Side-chain mutations in a nanobody designed against a Bacteroidota nucleotidyltransferase

The target was a nucleotidyltransferase from Bacteroidota, with the sequence: MELVERNRDQLIELCVNHKVGQLYIFGSALTNQFNESSDMDFLVQFGRIDLLEYFDNYMDFKEQLETLFGRSVDLIENQAIKNPIFRRVIDREKQLIYERKSA

The starting nanobody, numbered sequentially along its chain, was: QVQLVESGGGLVQAGGSLRLSCAASERSISDYIVGWFRQAPGKEREFVAAISWDGDSTDYADSVKGRFTISRDNNKNTISLQMNSLKPEDTAVYYCAAIRLGGDYDPGDPSLHWGQGTQVTVSS

Structure prediction before any mutation:
């Protein structure tokens, strides 16, 4: 969480520029096991994106998160999780770090 | 983890056709949105086409609309790109890529995967 807070302004800019509705962090970044070799795990809910733009938007967002945090990032779309056991676990562990105001 | 291998590239004359195939293994491709990208020497990778995991939506770069058709066959675990009316400017290495948007999440399995690429060369 300190790493997120140090980069909060840049993180917000990235989320705005990549049509992010909500962004959560989960996994080892929320534990005392987190270290310099740990990946960061993000759960994302995008707003409206045409399929044409989706791959470029996803890949650029992931790459820019990796640049911002200096490590590998796994970026999972929230609606992709269908396993009810994993859904329960991630919903319990996740922490909201960005939310776009919507109409 | 899903593994992706492209095939079907080759040398073809302008106006000709090729059909690229992206074979997936280790995982069902039905849980993924899949796209084709290409990269010509000295140029940045560019988007070519994408298809949603359920097949209901497709999209194409303007430069290939009306000439290329993306399709998926979940029974064969493959994604295809039919390329018609080929032009010299279509010459590139073609890559398939997949992003997991459905199915069971597996911790430690990256959501984004790339194939190794297949060369398409269109001669005048």
């Amino acid at each position: 969480m300190e790493l997120v807070e140090r980069n909060r302004d840049q993180l917000i800019e990235l989320c705005v520029n990549h049509k992010v509705g909500q962004l959560y962090i989960f996994g080892s970044a929320l534990t005392n096991q987190f270290n310099e070799s740990s990946d960061m795990d993000f759960l994302v809910q995008f707003g409206r994106i045409d399929l044409l733009e989706y791959f470029d938007n996803y890949m650029d967002f992931k790459e820019q998160l990796e640049t911002l945090f200096g490590r590998s990032v796994d970026l999972i779309e929230n609606q992709a999780i269908k396993n009810p056991i994993f859904r329960r676990v991630i919903d319990r562990e996740k922490q909201l770090i960005y939310e776009r105001k919507s109409a | 983890q899903v593994q992706l291998v492209e095939s079907g590239g080759g040398l073809v004359q302008a106006g000709g056709s090729l059909r690229l195939s992206c074979a997936a293994s280790e995982r069902s491709i039905s849980d993924y949105i899949v796209g084709w990208f290409r990269q010509a020497p000295g140029k940045e990778r560019e988007f070519v086409a994408a298809i949603s995991w359920d097949g209901d939506s497709t999209d194409y770069a303007d430069s290939v609309k009306g000439r290329f058709t993306i399709s998926r066959d979940n029974n064969k675990n493959t994604i295809s790109l039919q390329m018609n009316s080929l032009k010299p400017e279509d010459t590139a290495v073609y890559y398939c890529a997949a992003i997991r948007l459905g199915g069971d999440y597996d911790p430690g399995d990256p959501s984004l995967h790339w194939g190794q690429g297949t060369q398409v060369t269109v001669s005048s």

All structures and changes in binding reported here are a model's predictions, not experimental observations.

The first round introduced I99L into the binder's CDR3. The starting design, which served as the template, had no reliable pose, so I99 had no assignable partners. With I99L, the modelled complex seemed more loosely bound. The variant was also unplaced, leaving no contacts to explain the result.

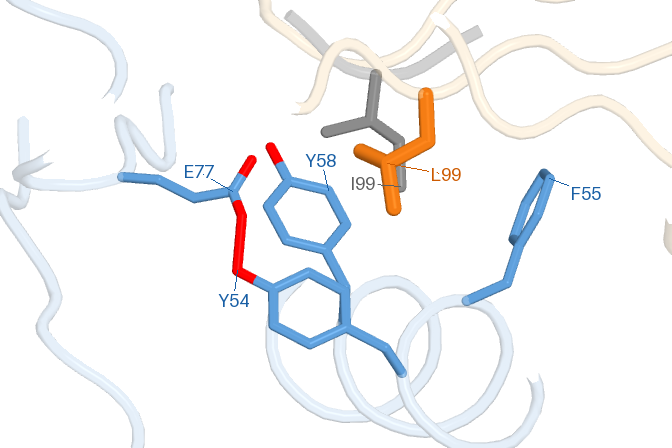
I99L near target Y54, F55, Y58 and E77, with the old side chain in gray, the new one in orange and target residues in blue. Here and below, any dashes link polar atoms that lie close in one sampled model; a bond that most other predictions lack is treated as absent in the text.

Round 2 put an aromatic ring at the same position with I99F. Taken alone, the prediction suggested that this variant might well bind less tightly than the template. Its pose was likewise uncertain.

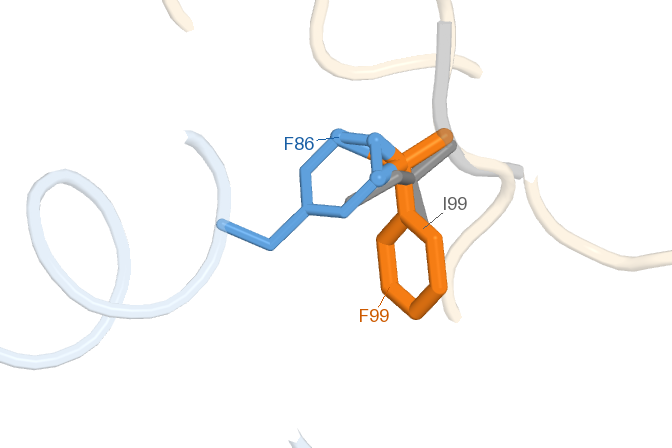
Overlay of I99F, with target F86.

Round 3 combined V34F in CDR1 with D104S in CDR3, neither position having known partners. Versus the template, the pair was predicted to bind worse. No dependable pose emerged, and the effects of added bulk and lost charge could not be separated.

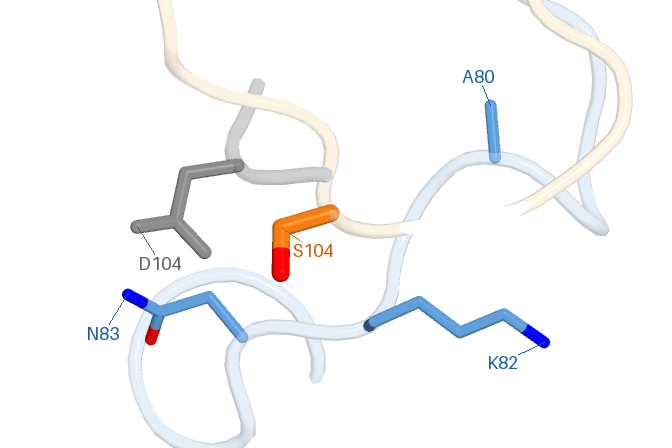
D104S near target A80, K82 and N83.

Round 4 reversed a CDR2 charge with D59K, again at a residue without defined contacts. By the model's reckoning, the variant was a weaker binder than the template. The lysine could not be placed with any certainty.

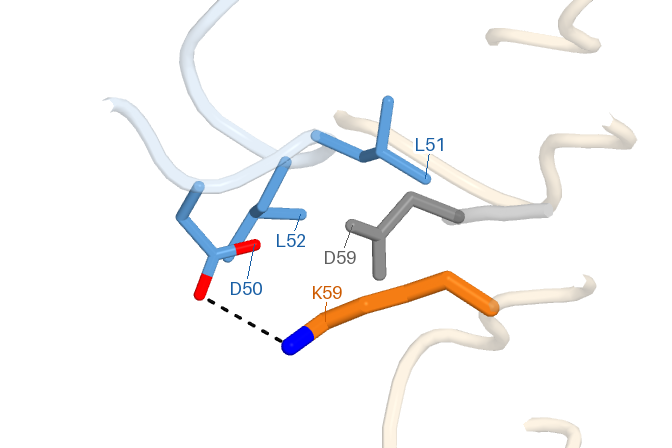
D59K near target D50, L51 and L52.

Round 5 tested S57N+G103E, in CDR2 and CDR3 respectively, where the original contacts were unknown. Against the template, the variant lost on predicted affinity. Its unresolved binding mode offered no explanation.

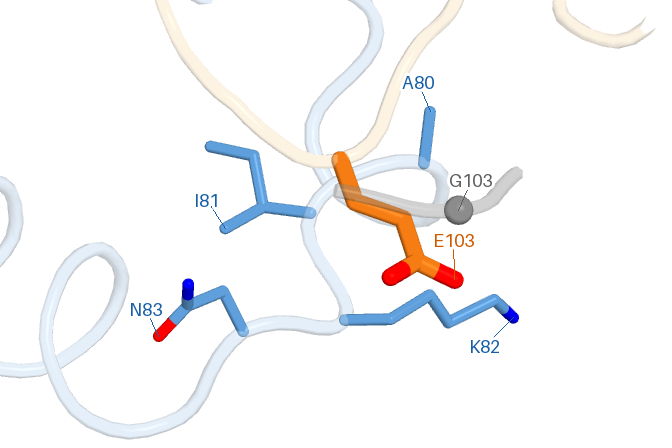
G103E near target A80, I81, K82 and N83.

Round 6 replaced two CDR3 residues, also without assigned partners, through A98V+P110V. These mutations were expected to make the nanobody bind the target worse. The pose stayed undetermined, and the starting design remained the template.

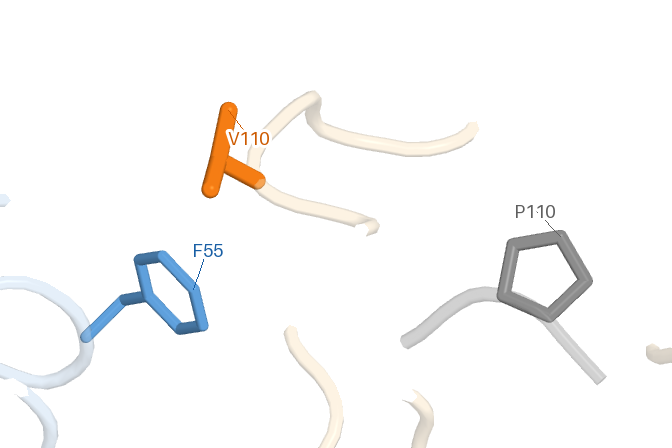
Overlay of P110V, with target F55.

Round 7 tested I99L+L101T in the still unplaced CDR3. With these mutations, the modelled complex seemed far more tightly bound, and the variant became the template. A defined pose appeared, in which L99 rested against target Y54, F55 and Y58, an aromatic patch on a helix. Binder T101 touched target Y54 and E77 and made a backbone hydrogen bond to Q79. Since I99L alone had been unfavorable, the gain pointed to L101T. A small polar residue plausibly suited this partly polar site better than leucine.

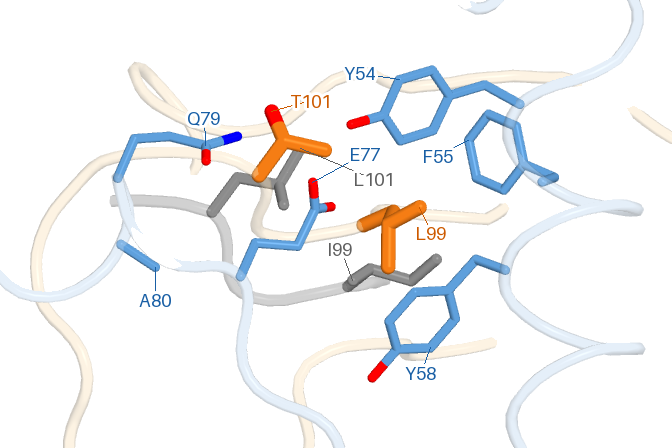
I99L+L101T near target Y54, F55, Y58, E77, Q79 and A80.

Round 8 combined I33T+S57T. In CDR1, I33 had lain against target L51, Y54 and F55, while S57 in CDR2 only grazed L51. The prediction suggested that the variant might well bind more tightly than the template, which it replaced. T33 kept the two aromatic partners, and T57 now packed against target L51, probably through its added methyl group. Binder T101 lost target E77 but gained a hydrogen bond to Y54, and binder G102 formed a backbone hydrogen bond to target K82. Neither mutation could be credited separately.

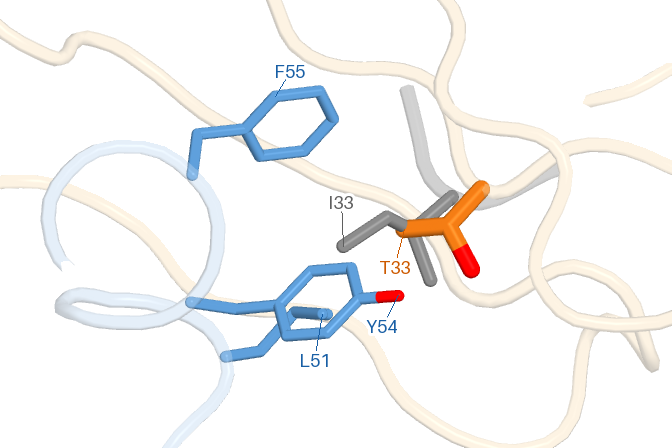
I33T near target L51, Y54 and F55.

Round 9 tested L99I+Y105K in CDR3. L99 had contacted target Y54, F55 and Y58, while Y105 lay among target I76, I81, F86 and I90 and shared a backbone hydrogen bond with A80. Versus the template, the pair was predicted to bind far worse. K105 formed salt bridges with target D41 and D74 and touched I76 and F86, but lacked the tyrosine's links to A80, I81 and I90. I99 lost target Y54, and binder T101 lost both Y54 and Q79. New contacts elsewhere did not compensate. Removing a ring from a hydrophobic pocket was a plausible cause, although this round did not isolate it.

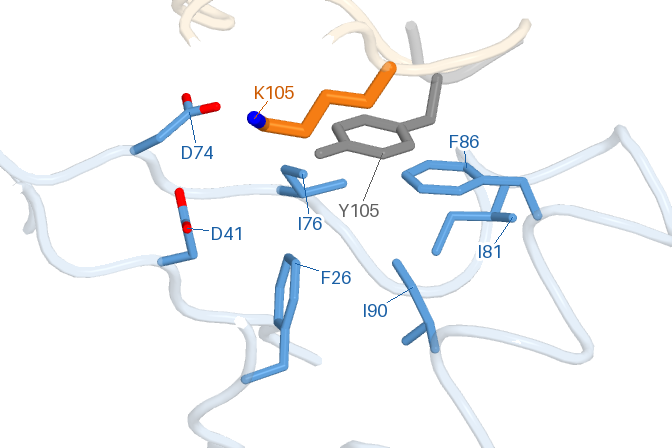
Y105K near target F26, D41, D74, I76, I81, F86 and I90.

Round 10 introduced A50V in CDR2, where the alanine touched target L51. By the model's reckoning, the variant was a far weaker binder than the template. It no longer had a credible pose, and the contacts did not reveal why so modest a change upset this particular template.

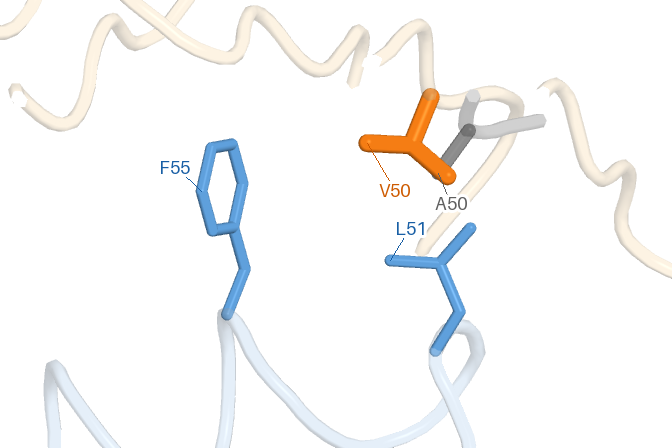
A50V near target L51 and F55.

Round 11 tested T33Y, at the CDR1 threonine lying against target Y54 and F55. Against the template, the variant lost heavily on predicted affinity. No reliable pose remained, perhaps because there was too little room for another ring beside the target's two.

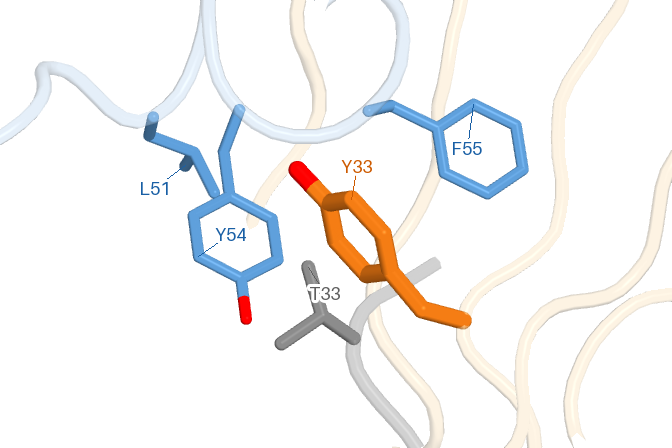
T33Y near target L51, Y54 and F55.

Round 12 combined D59F+S111T. D59 had touched target L51 and L52 and hydrogen-bonded to the L52 backbone, while S111 in CDR3 bonded to the backbone of L75 on a target strand. The mutations were expected to make the nanobody bind far worse, and the pose became uncertain. Phenylalanine could not reproduce the aspartate's hydrogen bond, and threonine might have crowded the strand, but either change could have been responsible.

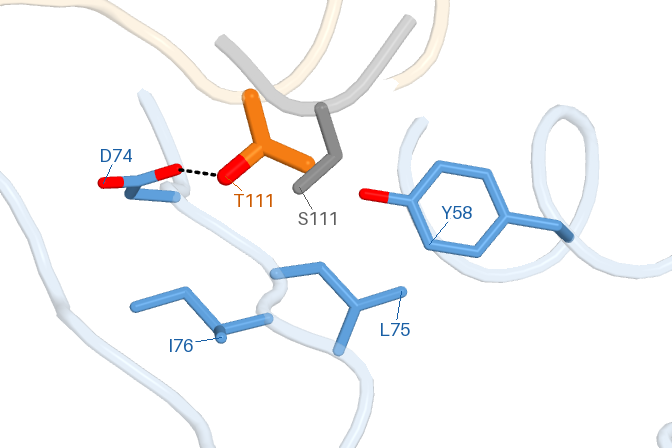
S111T near target Y58, D74, L75 and I76.

Round 13 returned to the threonine beside target Y54 and F55 with T33M. With this mutation, the modelled complex seemed far more loosely bound and had no settled pose. As flexible methionine had fared like tyrosine, the site probably called for a short, β-branched side chain.

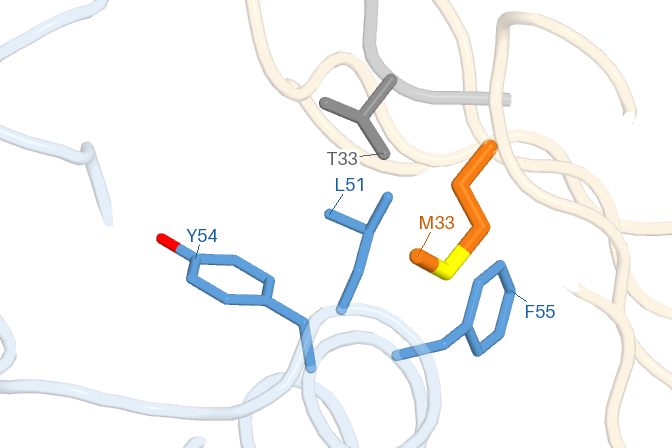
T33M near target L51, Y54 and F55.

Round 14 restored the original residue with L99I, replacing the leucine that contacted target Y54, F55 and Y58. Taken alone, this mutation might well tighten binding, according to the prediction, and it was carried forward. I99 kept all three aromatic partners. Binder F37 gained target M59, binder A50 gained F55, and binder S111 added a backbone hydrogen bond to D74. Meanwhile, binder T101 stopped packing against target Y54, and binder L112 left F55 and M59. Isoleucine's shape apparently seated the interface better, which agreed with round 1 and implicated Y105K in the loss of round 9.

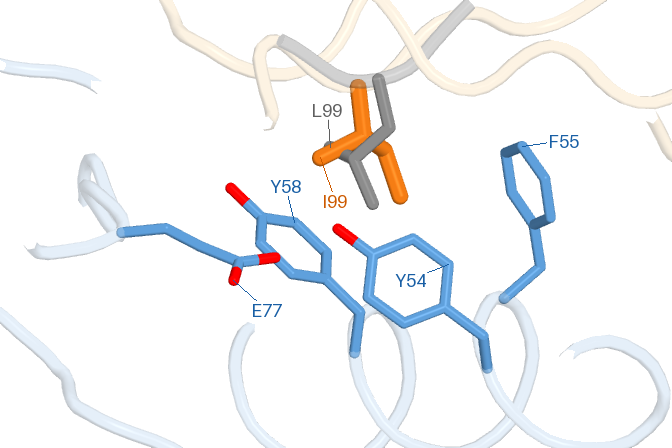
L99I near target Y54, F55, Y58 and E77.

Round 15 tested D104Y, at a CDR3 aspartate lying against K82 in a target loop. Versus the template, the variant was predicted to bind far worse. Y104 touched target N83 instead, the backbone hydrogen bonds from binder T101 and G102 to target Q79 and K82 disappeared, and binder Y105 lost target F26. A small acidic residue probably suited the lysine-bearing loop, whereas the bulky ring seemed to disturb the neighboring CDR3 backbone.

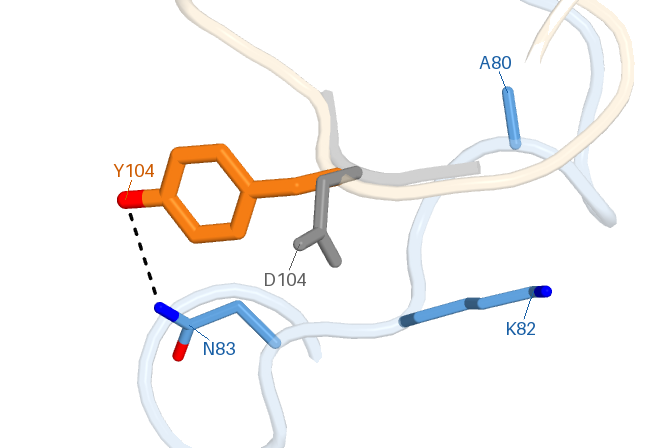
D104Y near target A80, K82 and N83.

Round 16 applied A50V to the current template, in which the alanine touched target L51 and F55. By the model's reckoning, the variant was a stronger binder, and it became the template. V50 contacted only L51, but binder S52 joined it there, binder D31 formed a salt bridge with target K82, and binder T101 packed against Y54 again. Binder Y105 lost its contact with target F26. The background differed from that of round 10 only in having isoleucine at position 99, which suggested that this residue determined whether valine could be accommodated.

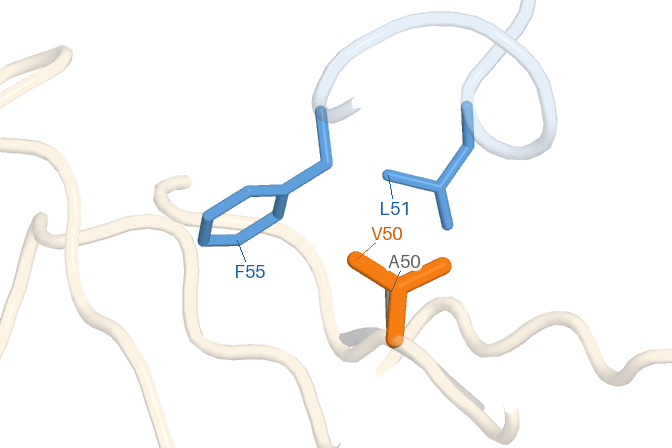
A50V near target L51 and F55.

Round 17 combined I99V+P110Y in CDR3. I99 had rested on target Y54, F55 and Y58, whereas P110 only brushed D74. Against the template, the variant lost heavily on predicted affinity and could not be reliably placed. Thinner coverage of the aromatic patch or the loss of proline's constraint on the loop could each have contributed.

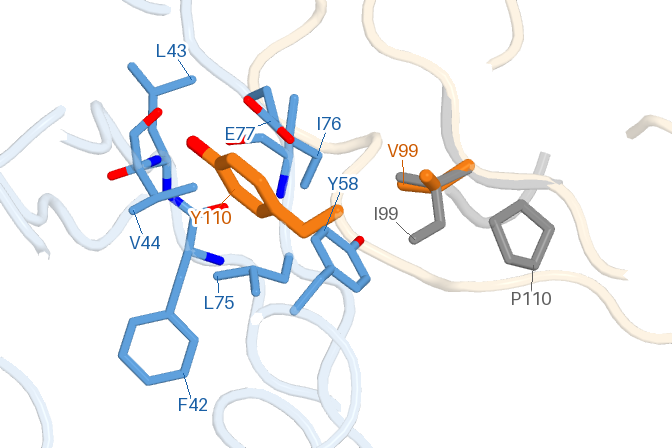
Overlay of I99V+P110Y, with target F42, L43, V44, Y58, L75, I76 and E77.

Round 18 tested T58P+I99A. Binder T58, in CDR2, made only marginal contact with target L51, while I99 covered the aromatic patch. The mutations were expected to make the nanobody bind far worse, and no convincing pose survived. Alanine presumably left the patch underfilled, although proline might also have distorted CDR2.

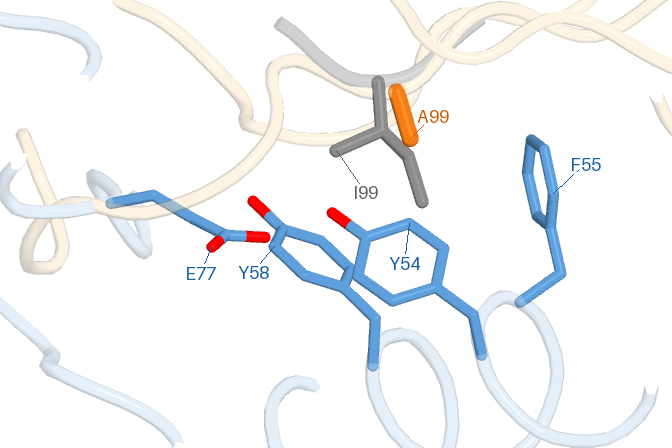
Overlay of I99A, with target Y54, F55, Y58 and E77.

Round 19 combined Y105R+P110V. Y105 had occupied the pocket of target I76, I81, F86 and I90 and bonded to the A80 backbone, while P110 lay at the edge of target D74. With these mutations, the modelled complex seemed far more loosely bound and lacked a dependable pose. As in round 9, a charged side chain appeared ill suited to the pocket, though the proline replacement confounded this reading.

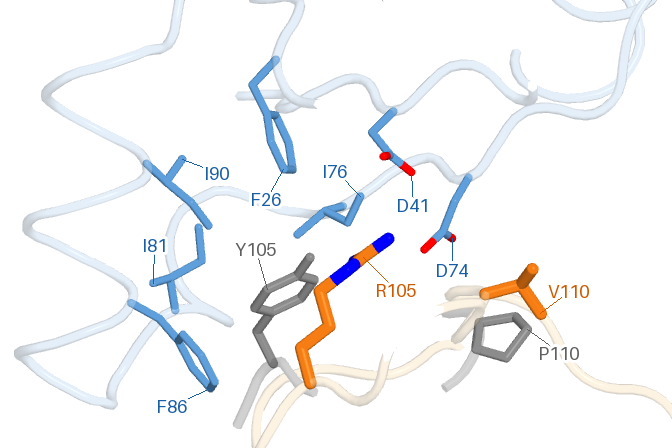
Overlay of Y105R+P110V, with target F26, D41, D74, I76, I81, F86 and I90.

The best design was that of round 16, carrying I33T+A50V+S57T+L101T. It had a confidently modelled interface and was predicted to bind far better than the starting nanobody. Its sequence was: QVQLVESGGGLVQAGGSLRLSCAASERSISDYTVGWFRQAPGKEREFVAVISWDGDTTDYADSVKGRFTISRDNNKNTISLQMNSLKPEDTAVYYCAAIRTGGDYDPGDPSLHWGQGTQVTVSS

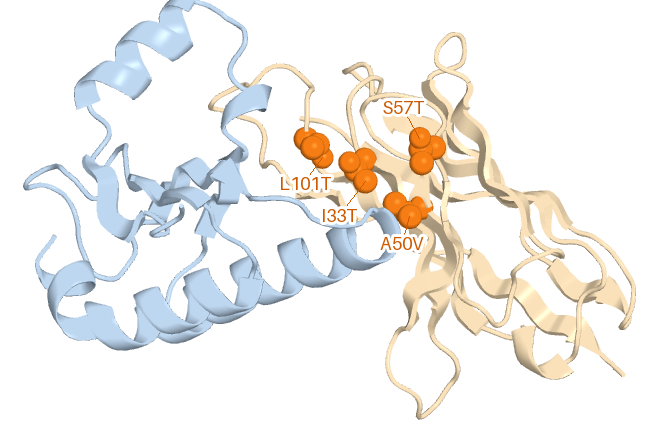
The final complex, with the target in pale blue, the binder in pale orange and side chains that differ from the start as orange spheres.

Overall, the predictions favored a binder that covered two hydrophobic regions of the target. On the helical face, target Y54, F55 and Y58 were best served by isoleucine at binder position 99, with a compact threonine at 33 alongside. Target L51 was surrounded by binder V50, S52, T57 and D59, with valine favored only in the presence of I99, while framework F37, F47 and W114 extended the contact over target L52, F55 and M59. The second region, target I76, I81, F86 and I90, favored the aromatic Y105 of the binder.

Around these regions, the predictions favored small or acidic binder residues: T101 bonding to target Y54 and Q79, G102, D104 and D31 engaging K82, and S111 bonding to the strand at D74 and L75. They argued against long or bulky side chains at binder positions 33 and 104, leucine at 101 and a positive charge at 105 or 59. Shrinking I99 and replacing P110 were also disfavored, although both were tested only alongside other mutations.